# Design review: a minibinder against an XRE family transcriptional regulator

The target is an XRE family transcriptional regulator from the Bacteroidota/Chlorobiota group.

Target sequence: MTDKAFKYWHSMSDQALAAHIGNFVKHHRLEQNKTQNALSHEAGISRSTLSLLERGETVTLATLIQVLRVLNQLQVMDAFEVQQRLSPLVLAKAEQEKRKRARSTKTQDSEKSDW

Starting binder sequence: SDPALERAYREMLAEFVRKYDDLYEGEDRLERLAREAESEEERRALRRLGRKLQRFAARQEEERAGIKASPEGLRRLAALIRQIEEAYREVAAV

Co-folded model of the target and the binder:
């Protein structure tokens, strides 16, 4: 069902959102048939720390990253990529440079409308 | 190798992992009860049971690691799952 992707995120508490992250981790661990002990060992954390993470309780960002890495789930980082946005001034300068080049080319192509 | 046997093995392994998680939840519950215990005697008893459960879980995981996708392996894995279920029932009754 497509609206299962609509989760009403902004209506949820921080704790509820953390629980969703924990469920994501648990889901992928179970899909890979790993016990908490096996996953925590591979991630270099204690089993109790992984248990906290899977329940949505407080862990470090580093803990989450290490677990996602072992689970091969780092594609979530795509959402954190910062798109470089050109300022209007930079875009205006680039457009100005294009017009300068077009006039030079248009001089050589006298058959076309200047417009 | 036999694709049906491999599939059955993976399904039972998934069940083992889920039941194994119950042991860790039991372990975590026992520690919470110990921290809330009113007497030192009760606290020590709960922690002893927790350590017993830890050792049991370690043995189960070690035995599981040696099991292969074979008819005998499936029987051994099923036996491990039943042992885990029994242990969890005992812990849940505390």
């Amino acid at each position: 069902m497509t609206d299962k992707a609509f989760k009403y995120w902004h209506s949820m508490s921080d704790q509820a959102l953390a629980a969703h992250i924990g469920n994501f981790v648990k889901h992928h661990r179970l899909e890979q048939n790993k016990t908490q002990n096996a996953l925590s060992h591979e991630a270099g954390i204690s089993r109790s720390t992984l248990s906290l993470l899977e329940r949505g309780e407080t862990v470090t960002l580093a803990t989450l990253i290490q677990v996602l890495r072992v689970l091969n789930q780092l594609q979530v980082m795509d959402a954190f990529e910062v798109q470089q946005r050109l300022s209007p001034l930079v875009l205006a300068k680039a457009e100005q440079e294009k017009r300068k080049r077009a006039r030079s080319t248009k001089t050589q192509d006298s058959e076309k409308s200047d417009w | 190798s036999d694709p049906a046997l491999e599939r059955a093995y993976r399904e039972m392994l998934a069940e083992f992992v889920r039941k194994y998680d119950d042991l860790y939840e039991g372990e975590d519950r026992l520690e919470r009860l110990a921290r809330e215990a009113e007497s030192e005697e009760e606290r020590r008893a709960l922690r002893r049971l927790g350590r017993k459960l830890q050792r049991f879980a370690a043995r189960q995981e070690e035995e599981r690691a040696g099991i292969k996708a074979s008819p005998e392996g499936l029987r051994r894995l099923a036996a491990l799952i039943r042992q885990i279920e029994e242990a969890y029932r005992e812990v849940a009754a505390v």

All structures and binding effects described here come from computation, not from measurement.

## Helix 1 along the target's Asn33 and Arg47

Modeling suggests that, with R10K, A14S and D28S, the binder retains its affinity for the target. Binder positions 10 and 14 only graze the target's Asn33, before and after. Ser28 gives up the salt bridge from Asp28 to the target's Arg47. Elsewhere, the binder's Tyr24 trades packing against target Asn37 for a hydrogen bond to its backbone, and the binder's Glu61 settles against target Thr35, which may offset the loss. The starting design remains the template, the best design so far and the basis for the next variant.

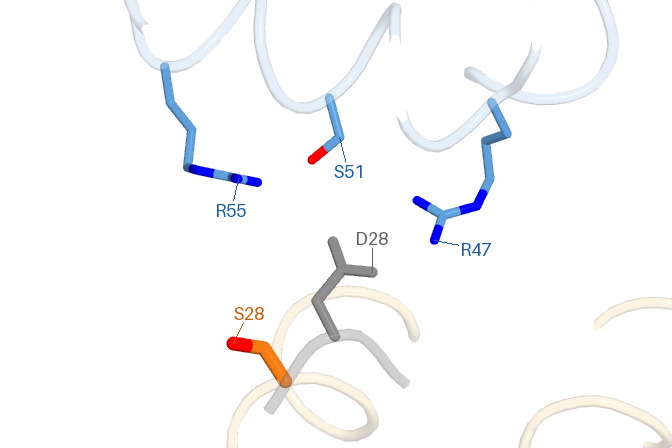
The D28S swap near the target's Arg47, Ser51 and Arg55, with the old side chain in gray, the new one in orange and target residues in blue. In every panel, a dashed line is a polar contact in that particular model; a bond that most other predictions lack is treated as absent in the text.

Variant R10E with V17E shows a predicted loss in affinity. In the template, Val17 lies against the target loop of Asn33, Lys34 and Thr35, while Arg10 hardly reaches Asn33. The variant has no reliable pose, so its contacts are unknown. Forcing a charge into the snug site at 17 is a plausible cause, though the two swaps are not separated here.

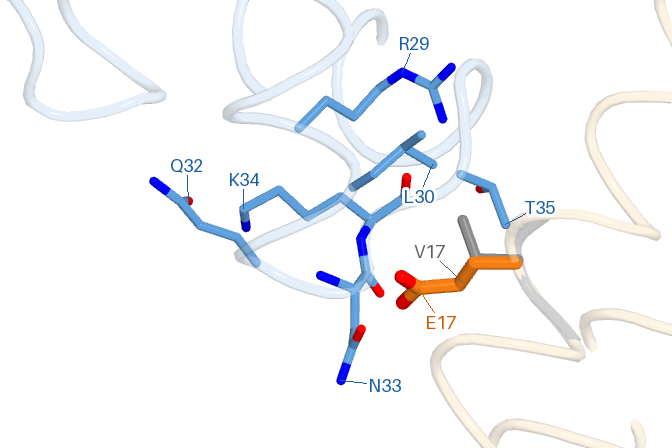
V17E, with the variant laid onto the earlier design's pose, beside the target's Arg29, Leu30 and Gln32 through Thr35.

## Helix 2 and the middle of helix 1

With E11R, R64Y and A65K in place, the binder is predicted to outperform the template. Arg64 on helix 2 has no lasting contact, whereas Tyr64 rests against the target's Thr35, where a ring can cover the threonine's methyl group. Positions 11 and 65 stay out of contact, and the binder's Val17 and Tyr24 lose their packing against target Lys34 and Asn37, respectively. Tyr64 is the most visible explanation, but the gain belongs to the three swaps together. This variant becomes the template.

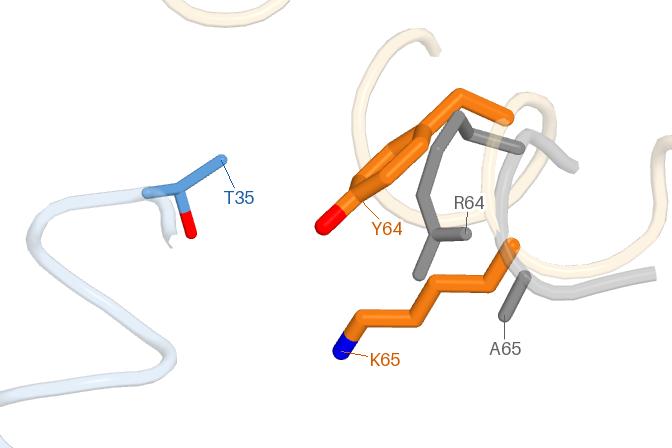
R64Y and A65K, shown with the target's Thr35.

Modeling suggests that D28Y with E61N costs the binder a great deal of affinity. In the current template, Asp28 pairs with the target's Arg55, and Glu61 both hydrogen bonds to and lies against the target's Thr35 and Asn37. Tyrosine removes the charge at 28, and asparagine removes both charge and reach at 61. The variant cannot be placed with confidence, and either swap could be responsible.

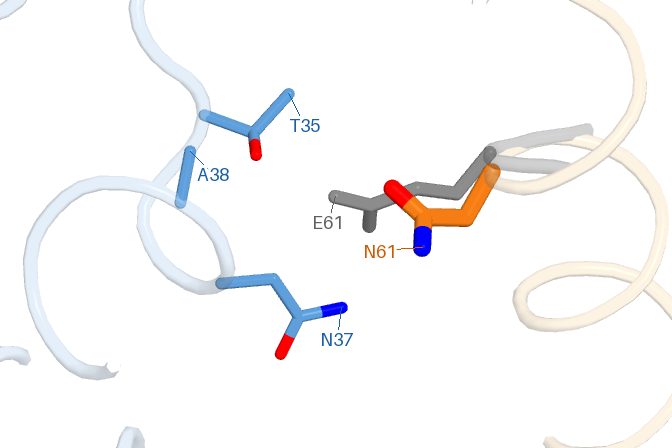
E61N beside the target's Thr35, Asn37 and Ala38.

For variant Y24L, A79R and V94I, the computed result is essentially no change in affinity. Leu24 keeps the tyrosine's contact with the target's Arg47 but not with Gln36, and positions 79 and 94 do not engage the target. The binder's Tyr20 gains a hydrogen bond to target Asn37, while its Arg32 comes near the like charge of target Arg55. These changes may cancel, and the ring at 24 seems dispensable in this setting. The swaps are not carried forward.

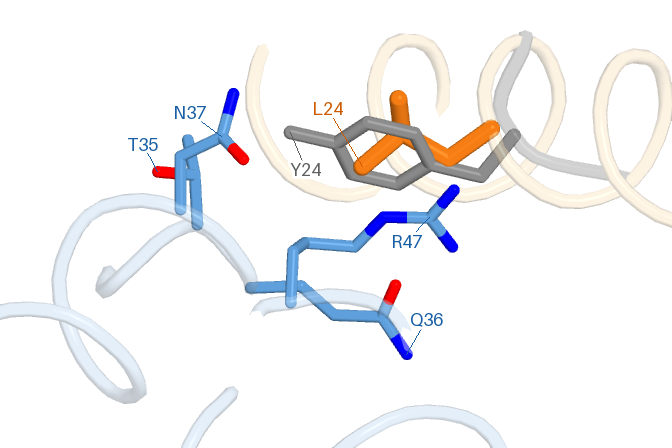
Y24L among the target's Thr35, Gln36, Asn37 and Arg47.

With D28S alone, the binder is predicted to underperform the template. The salt bridge to the target's Arg55 disappears, and the short, neutral serine finds no stable partner, which argues that the acid is useful. The same swap is tolerated in the first variant, but there Asp28 starts with a different partner and other contacts shift, so its value appears to depend on context.

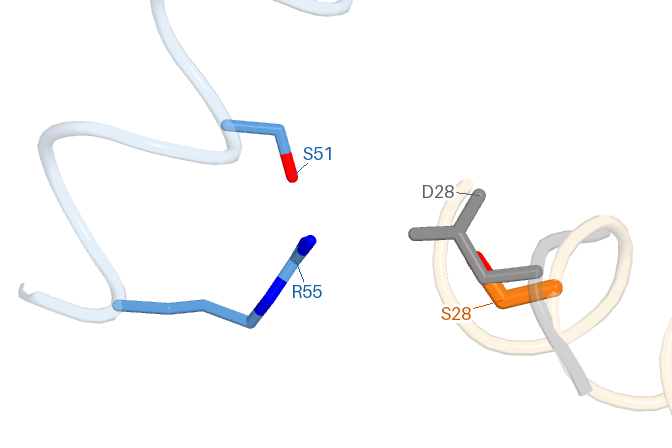
D28S with the target's Ser51 and Arg55.

Modeling points to a large loss of affinity upon Y24H and E61L. The template's Tyr24 leans on the target's Gln36 and Arg47, and its Glu61 hydrogen bonds to Thr35 and Asn37. No dependable pose emerges for the variant. A leucine side chain cannot accept hydrogen bonds, and histidine offers a smaller, more polar ring than tyrosine, so both swaps may contribute.

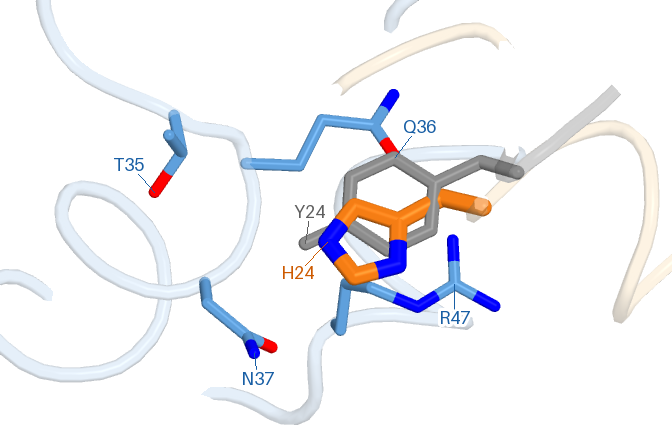
Y24H with the target's Thr35, Gln36, Asn37 and Arg47.

Variant A14Q with Y64L, modeled against the target, loses affinity. The binder's Ala14 sits at the fringe of target Asn33, and its Tyr64 covers target Thr35. Where the replacements sit is uncertain, because the complex is not confidently predicted. Leucine may cover the threonine less well than a ring does, or glutamine may crowd the loop.

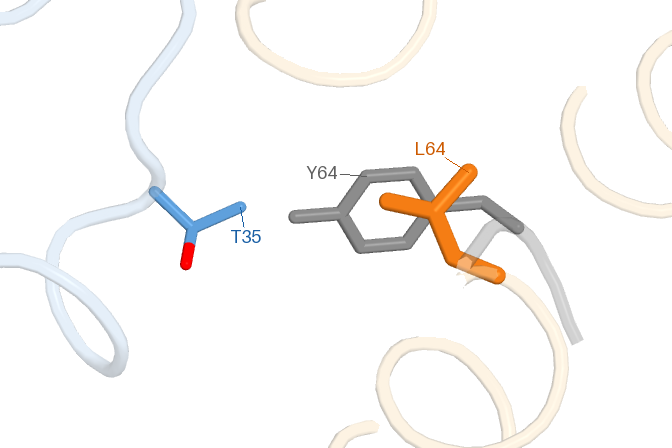
Y64L next to the target's Thr35.

With L13M, E27R and E61I in place, the binder is expected to fall short of the template. Before the swaps, Leu13 rests on the target's Asn33 and Glu27 just reaches its Arg47; afterward there is no trustworthy pose. Arg27 would bring a positive charge toward that arginine, and Ile61 cannot reproduce the glutamate's hydrogen bonds to target Thr35 and Asn37. Either could explain the result.

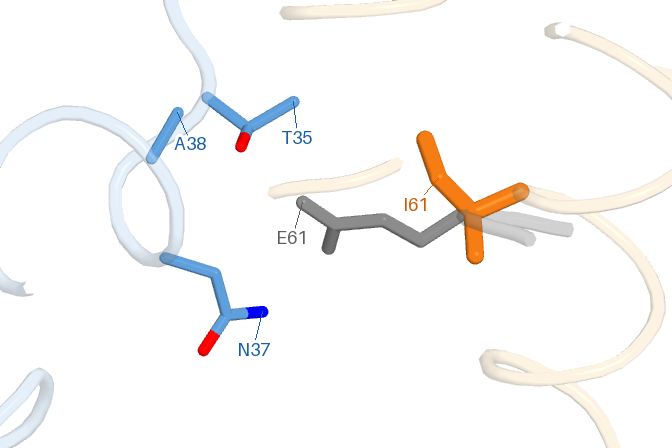
E61I near the target's Thr35, Asn37 and Ala38.

## The target's Arg29 and Leu30, and the binder's periphery

Modeling suggests that, upon R18Q and D21E, the binder loses much of its affinity. In the template, Arg18 lies along the target's Leu30 and Asp21 forms a salt bridge with its Arg29. Glutamine has less aliphatic length to lay against a leucine, and glutamate keeps the charge but carries it one carbon farther out. The variant yields no reliable pose, so a need for precise side-chain length here is only an inference.

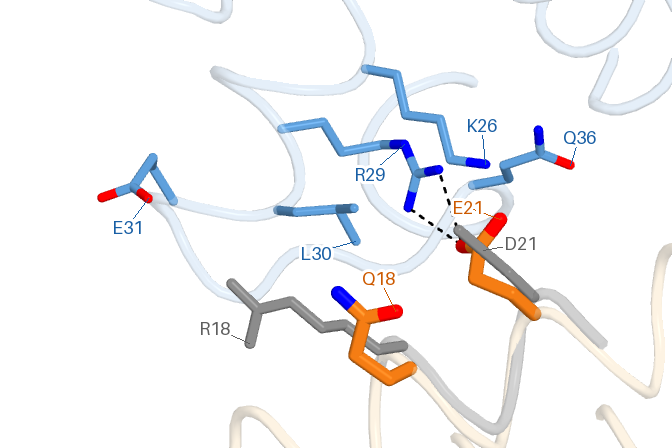
D21E and R18Q facing the target's Lys26, Arg29, Leu30, Glu31 and Gln36.

Variant E25D comes out with no appreciable change in predicted affinity. Neither acid at binder position 25 holds a contact with the target, so shortening the side chain while keeping its charge probably disturbs little. The template keeps Glu25.

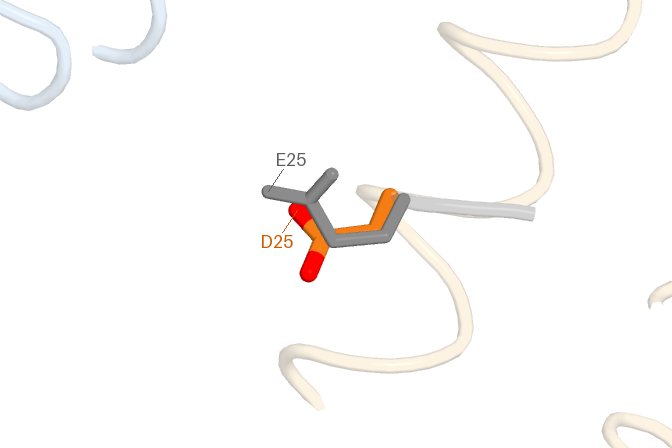
E25D, with no target residue close enough to be drawn.

With A57N and L77M in place, the binder outperforms the template in the prediction. Position 57 on helix 2 and position 77 on helix 3 make no persistent target contact in either form, although the binder's Val17 regains its packing against target Lys34. A small adjustment of the helices is possible, but direct contacts at the swapped positions do not explain the gain. Both swaps enter the template.

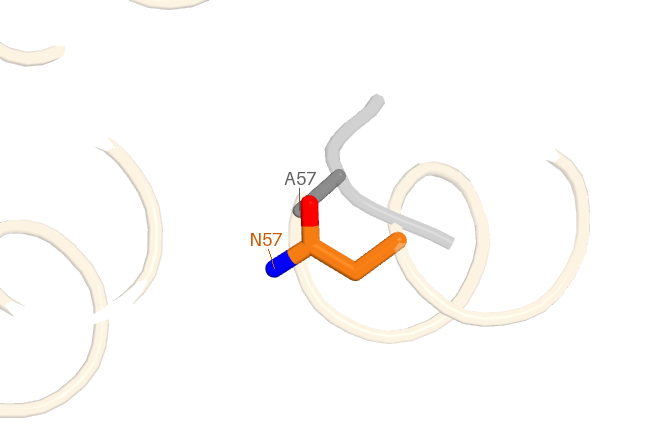
A57N, with no target residue near enough to appear.

## Around the target's Thr35

Modeling suggests a steep drop in affinity upon R10M, F16E and E61D. Asp61 still touches the target's Asn37 but loses both the hydrogen bond and the packing that Glu61 makes with Thr35. Glu16 loses the phenylalanine's faint contact with that threonine, while Met10 skims target Asn33 as arginine does. The binder's Tyr24 picks up contact with Thr35, without rescuing the variant. Charge alone seems insufficient at 61, where reach probably matters too, though a new acid at 16 may share the blame.

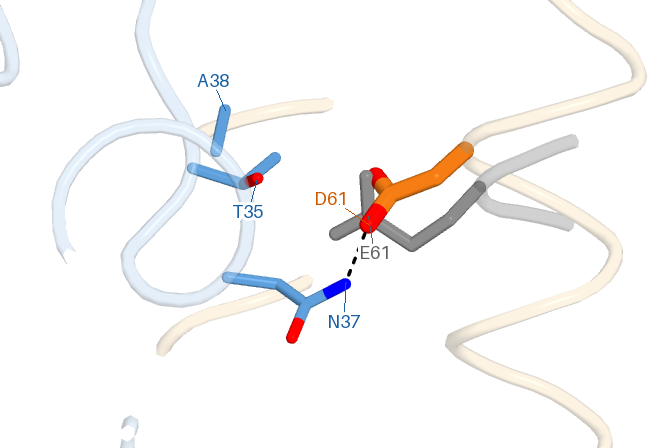
E61D alongside the target's Thr35, Asn37 and Ala38.

Variant Y20M, assessed against the target, gives a large gain in predicted affinity. Both tyrosine and methionine at this helix 1 position press against the target's Thr35, so the gain is clearly due to this swap, yet no new partner accounts for it. A slim, flexible, nonpolar chain may fit around the threonine better than a rigid ring does. Met20 joins the template.

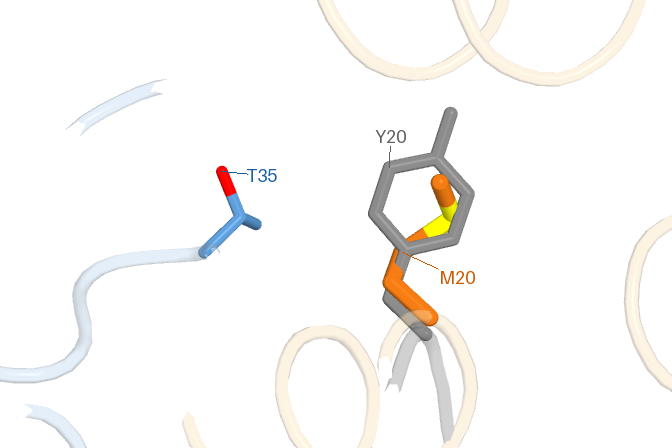
Y20M against the target's Thr35.

With F16M in place, the binder is predicted to match the template. Either side chain only brushes the target's Thr35, so exchanging one hydrophobic residue for another at this margin appears to matter little. Phe16 stays.

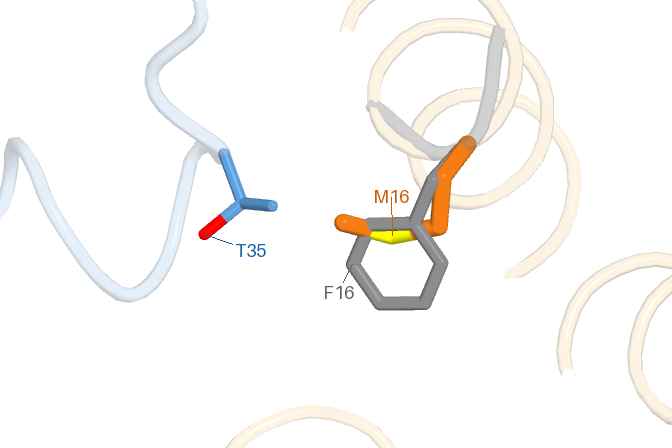
F16M near the target's Thr35, with the old binder laid onto the new pose.

Modeling suggests that, upon V17E alone, the binder loses affinity heavily. Val17 nestles against the target's Asn33, Lys34 and Thr35, and the glutamate variant has no credible pose. This agrees with the earlier loss for R10E with V17E and shows that the swap at 17 is enough by itself. Despite the nearby lysine, the site seems to suit a compact nonpolar group, perhaps because a carboxylate would shed water there without finding a partner.

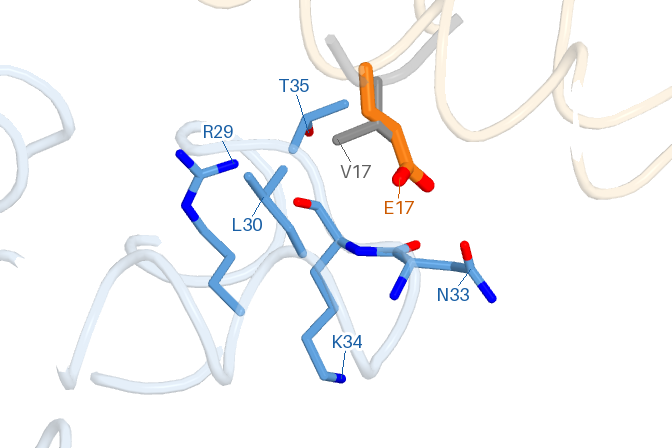
V17E beside the target's Arg29, Leu30, Asn33, Lys34 and Thr35.

## The target's arginine patch and the flanks of its loop

Variant A14Q with D28T registers a computed loss in affinity. The template's Asp28 now bridges to the target's Arg47 and Arg55 and hydrogen bonds to its Ser51, whereas Thr28 makes only glancing contact with Ser51 and Arg55. The binder's Tyr24 also slips off target Asn37. Gln14, like alanine, stays marginal to target Asn33. The missing charge is the likelier cause, in line with D28S alone, although A14Q is never tested by itself.

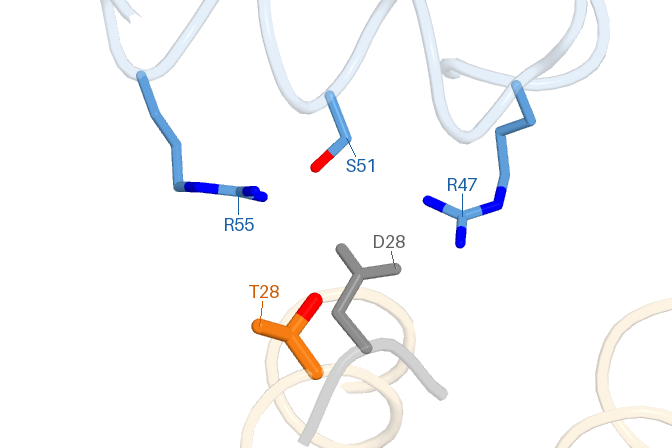
D28T among the target's Arg47, Ser51 and Arg55.

With L13D in place, the binder underperforms the template in modeled affinity. Asp13 keeps the leucine's contact with the target's Asn33 and even adds a hydrogen bond to it. That bond may not repay the cost of partly burying a charge, and aspartate also favors a helix less than leucine does.

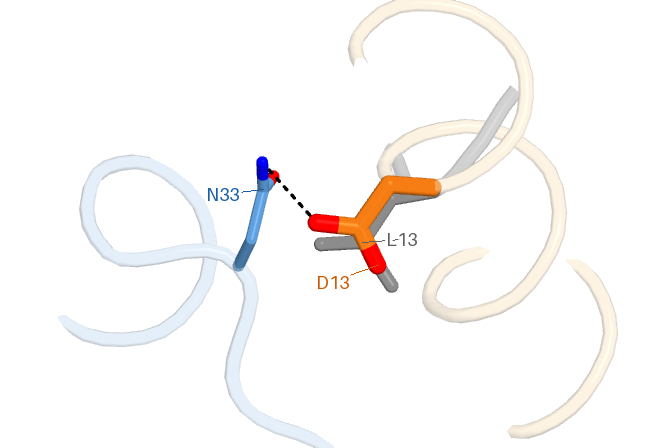
L13D next to the target's Asn33.

Modeling suggests that R18K, Y24H and E61F together weaken binding greatly. Lys18 loses the arginine's hold on the target's Leu30. His24 keeps contact with target Gln36 and Arg47 but not Asn37. Phe61 lies against target Asn37 and Ala38, giving up the glutamate's hydrogen bond and packing with Thr35. Each swap removes something, so the loss cannot be assigned to one, and none is kept.

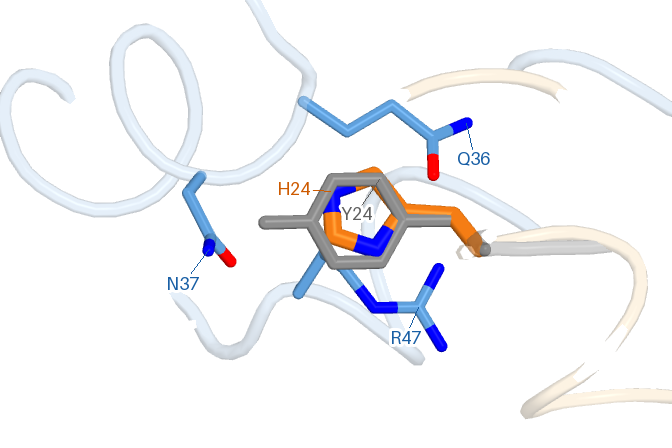
Y24H facing the target's Gln36, Asn37 and Arg47.

## The whole interface

The best design is the template produced by Y20M, which also carries E11R, A57N, R64Y, A65K and L77M. It is predicted to bind far better than the starting design, and its interface is modeled with confidence.

Final binder sequence: SDPALERAYRRMLAEFVRKMDDLYEGEDRLERLAREAESEEERRALRRLGRKLQRFNARQEEEYKGIKASPEGLRRMAALIRQIEEAYREVAAV

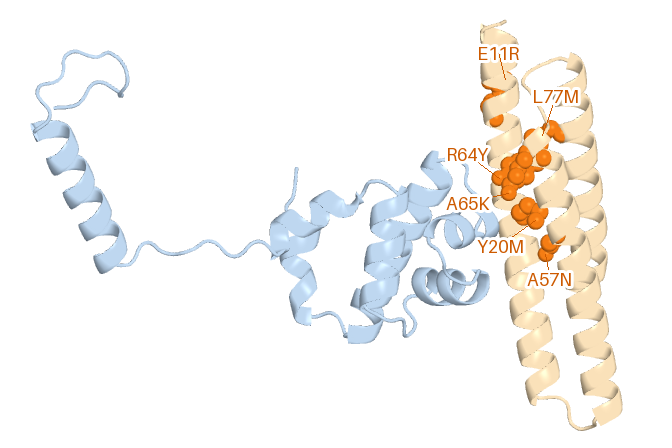
The whole final complex, with the target in pale blue, the binder in pale orange and the side chains that differ from the start as orange spheres.

The predictions favor a binder that covers the target's Asn33 to Thr35 loop with nonpolar side chains from helix 1: leucine at 13, a compact valine at 17 and methionine at 20, the one swap shown to bring a large gain on its own. From helix 2, they favor Glu61, which is long enough to hydrogen bond to target Thr35 while lying against Asn37. Every variant that replaces it fares worse, though always in company with other swaps. Tyr64 is reasonable to keep, but it is never tested alone and is not among the final design's main contacts.

On either side of the loop, the predictions favor acids facing the target's arginines: binder Asp21 at Arg29, Glu27 at Arg47, and Asp28 between Arg47, Ser51 and Arg55. Of these, only Asp28 is supported by a single swap. The binder's Arg18 supplies packing against target Leu30, and its Tyr24 against target Gln36, Asn37 and Arg47, with leucine tolerated at 24 in one combination. Conservative swaps at binder positions 16 and 25 make little predicted difference. The changes to avoid, on this evidence, are an acid at 13 or 17, a neutral residue at 28, a shorter or nonpolar residue at 61, and altering 18 and 21 together.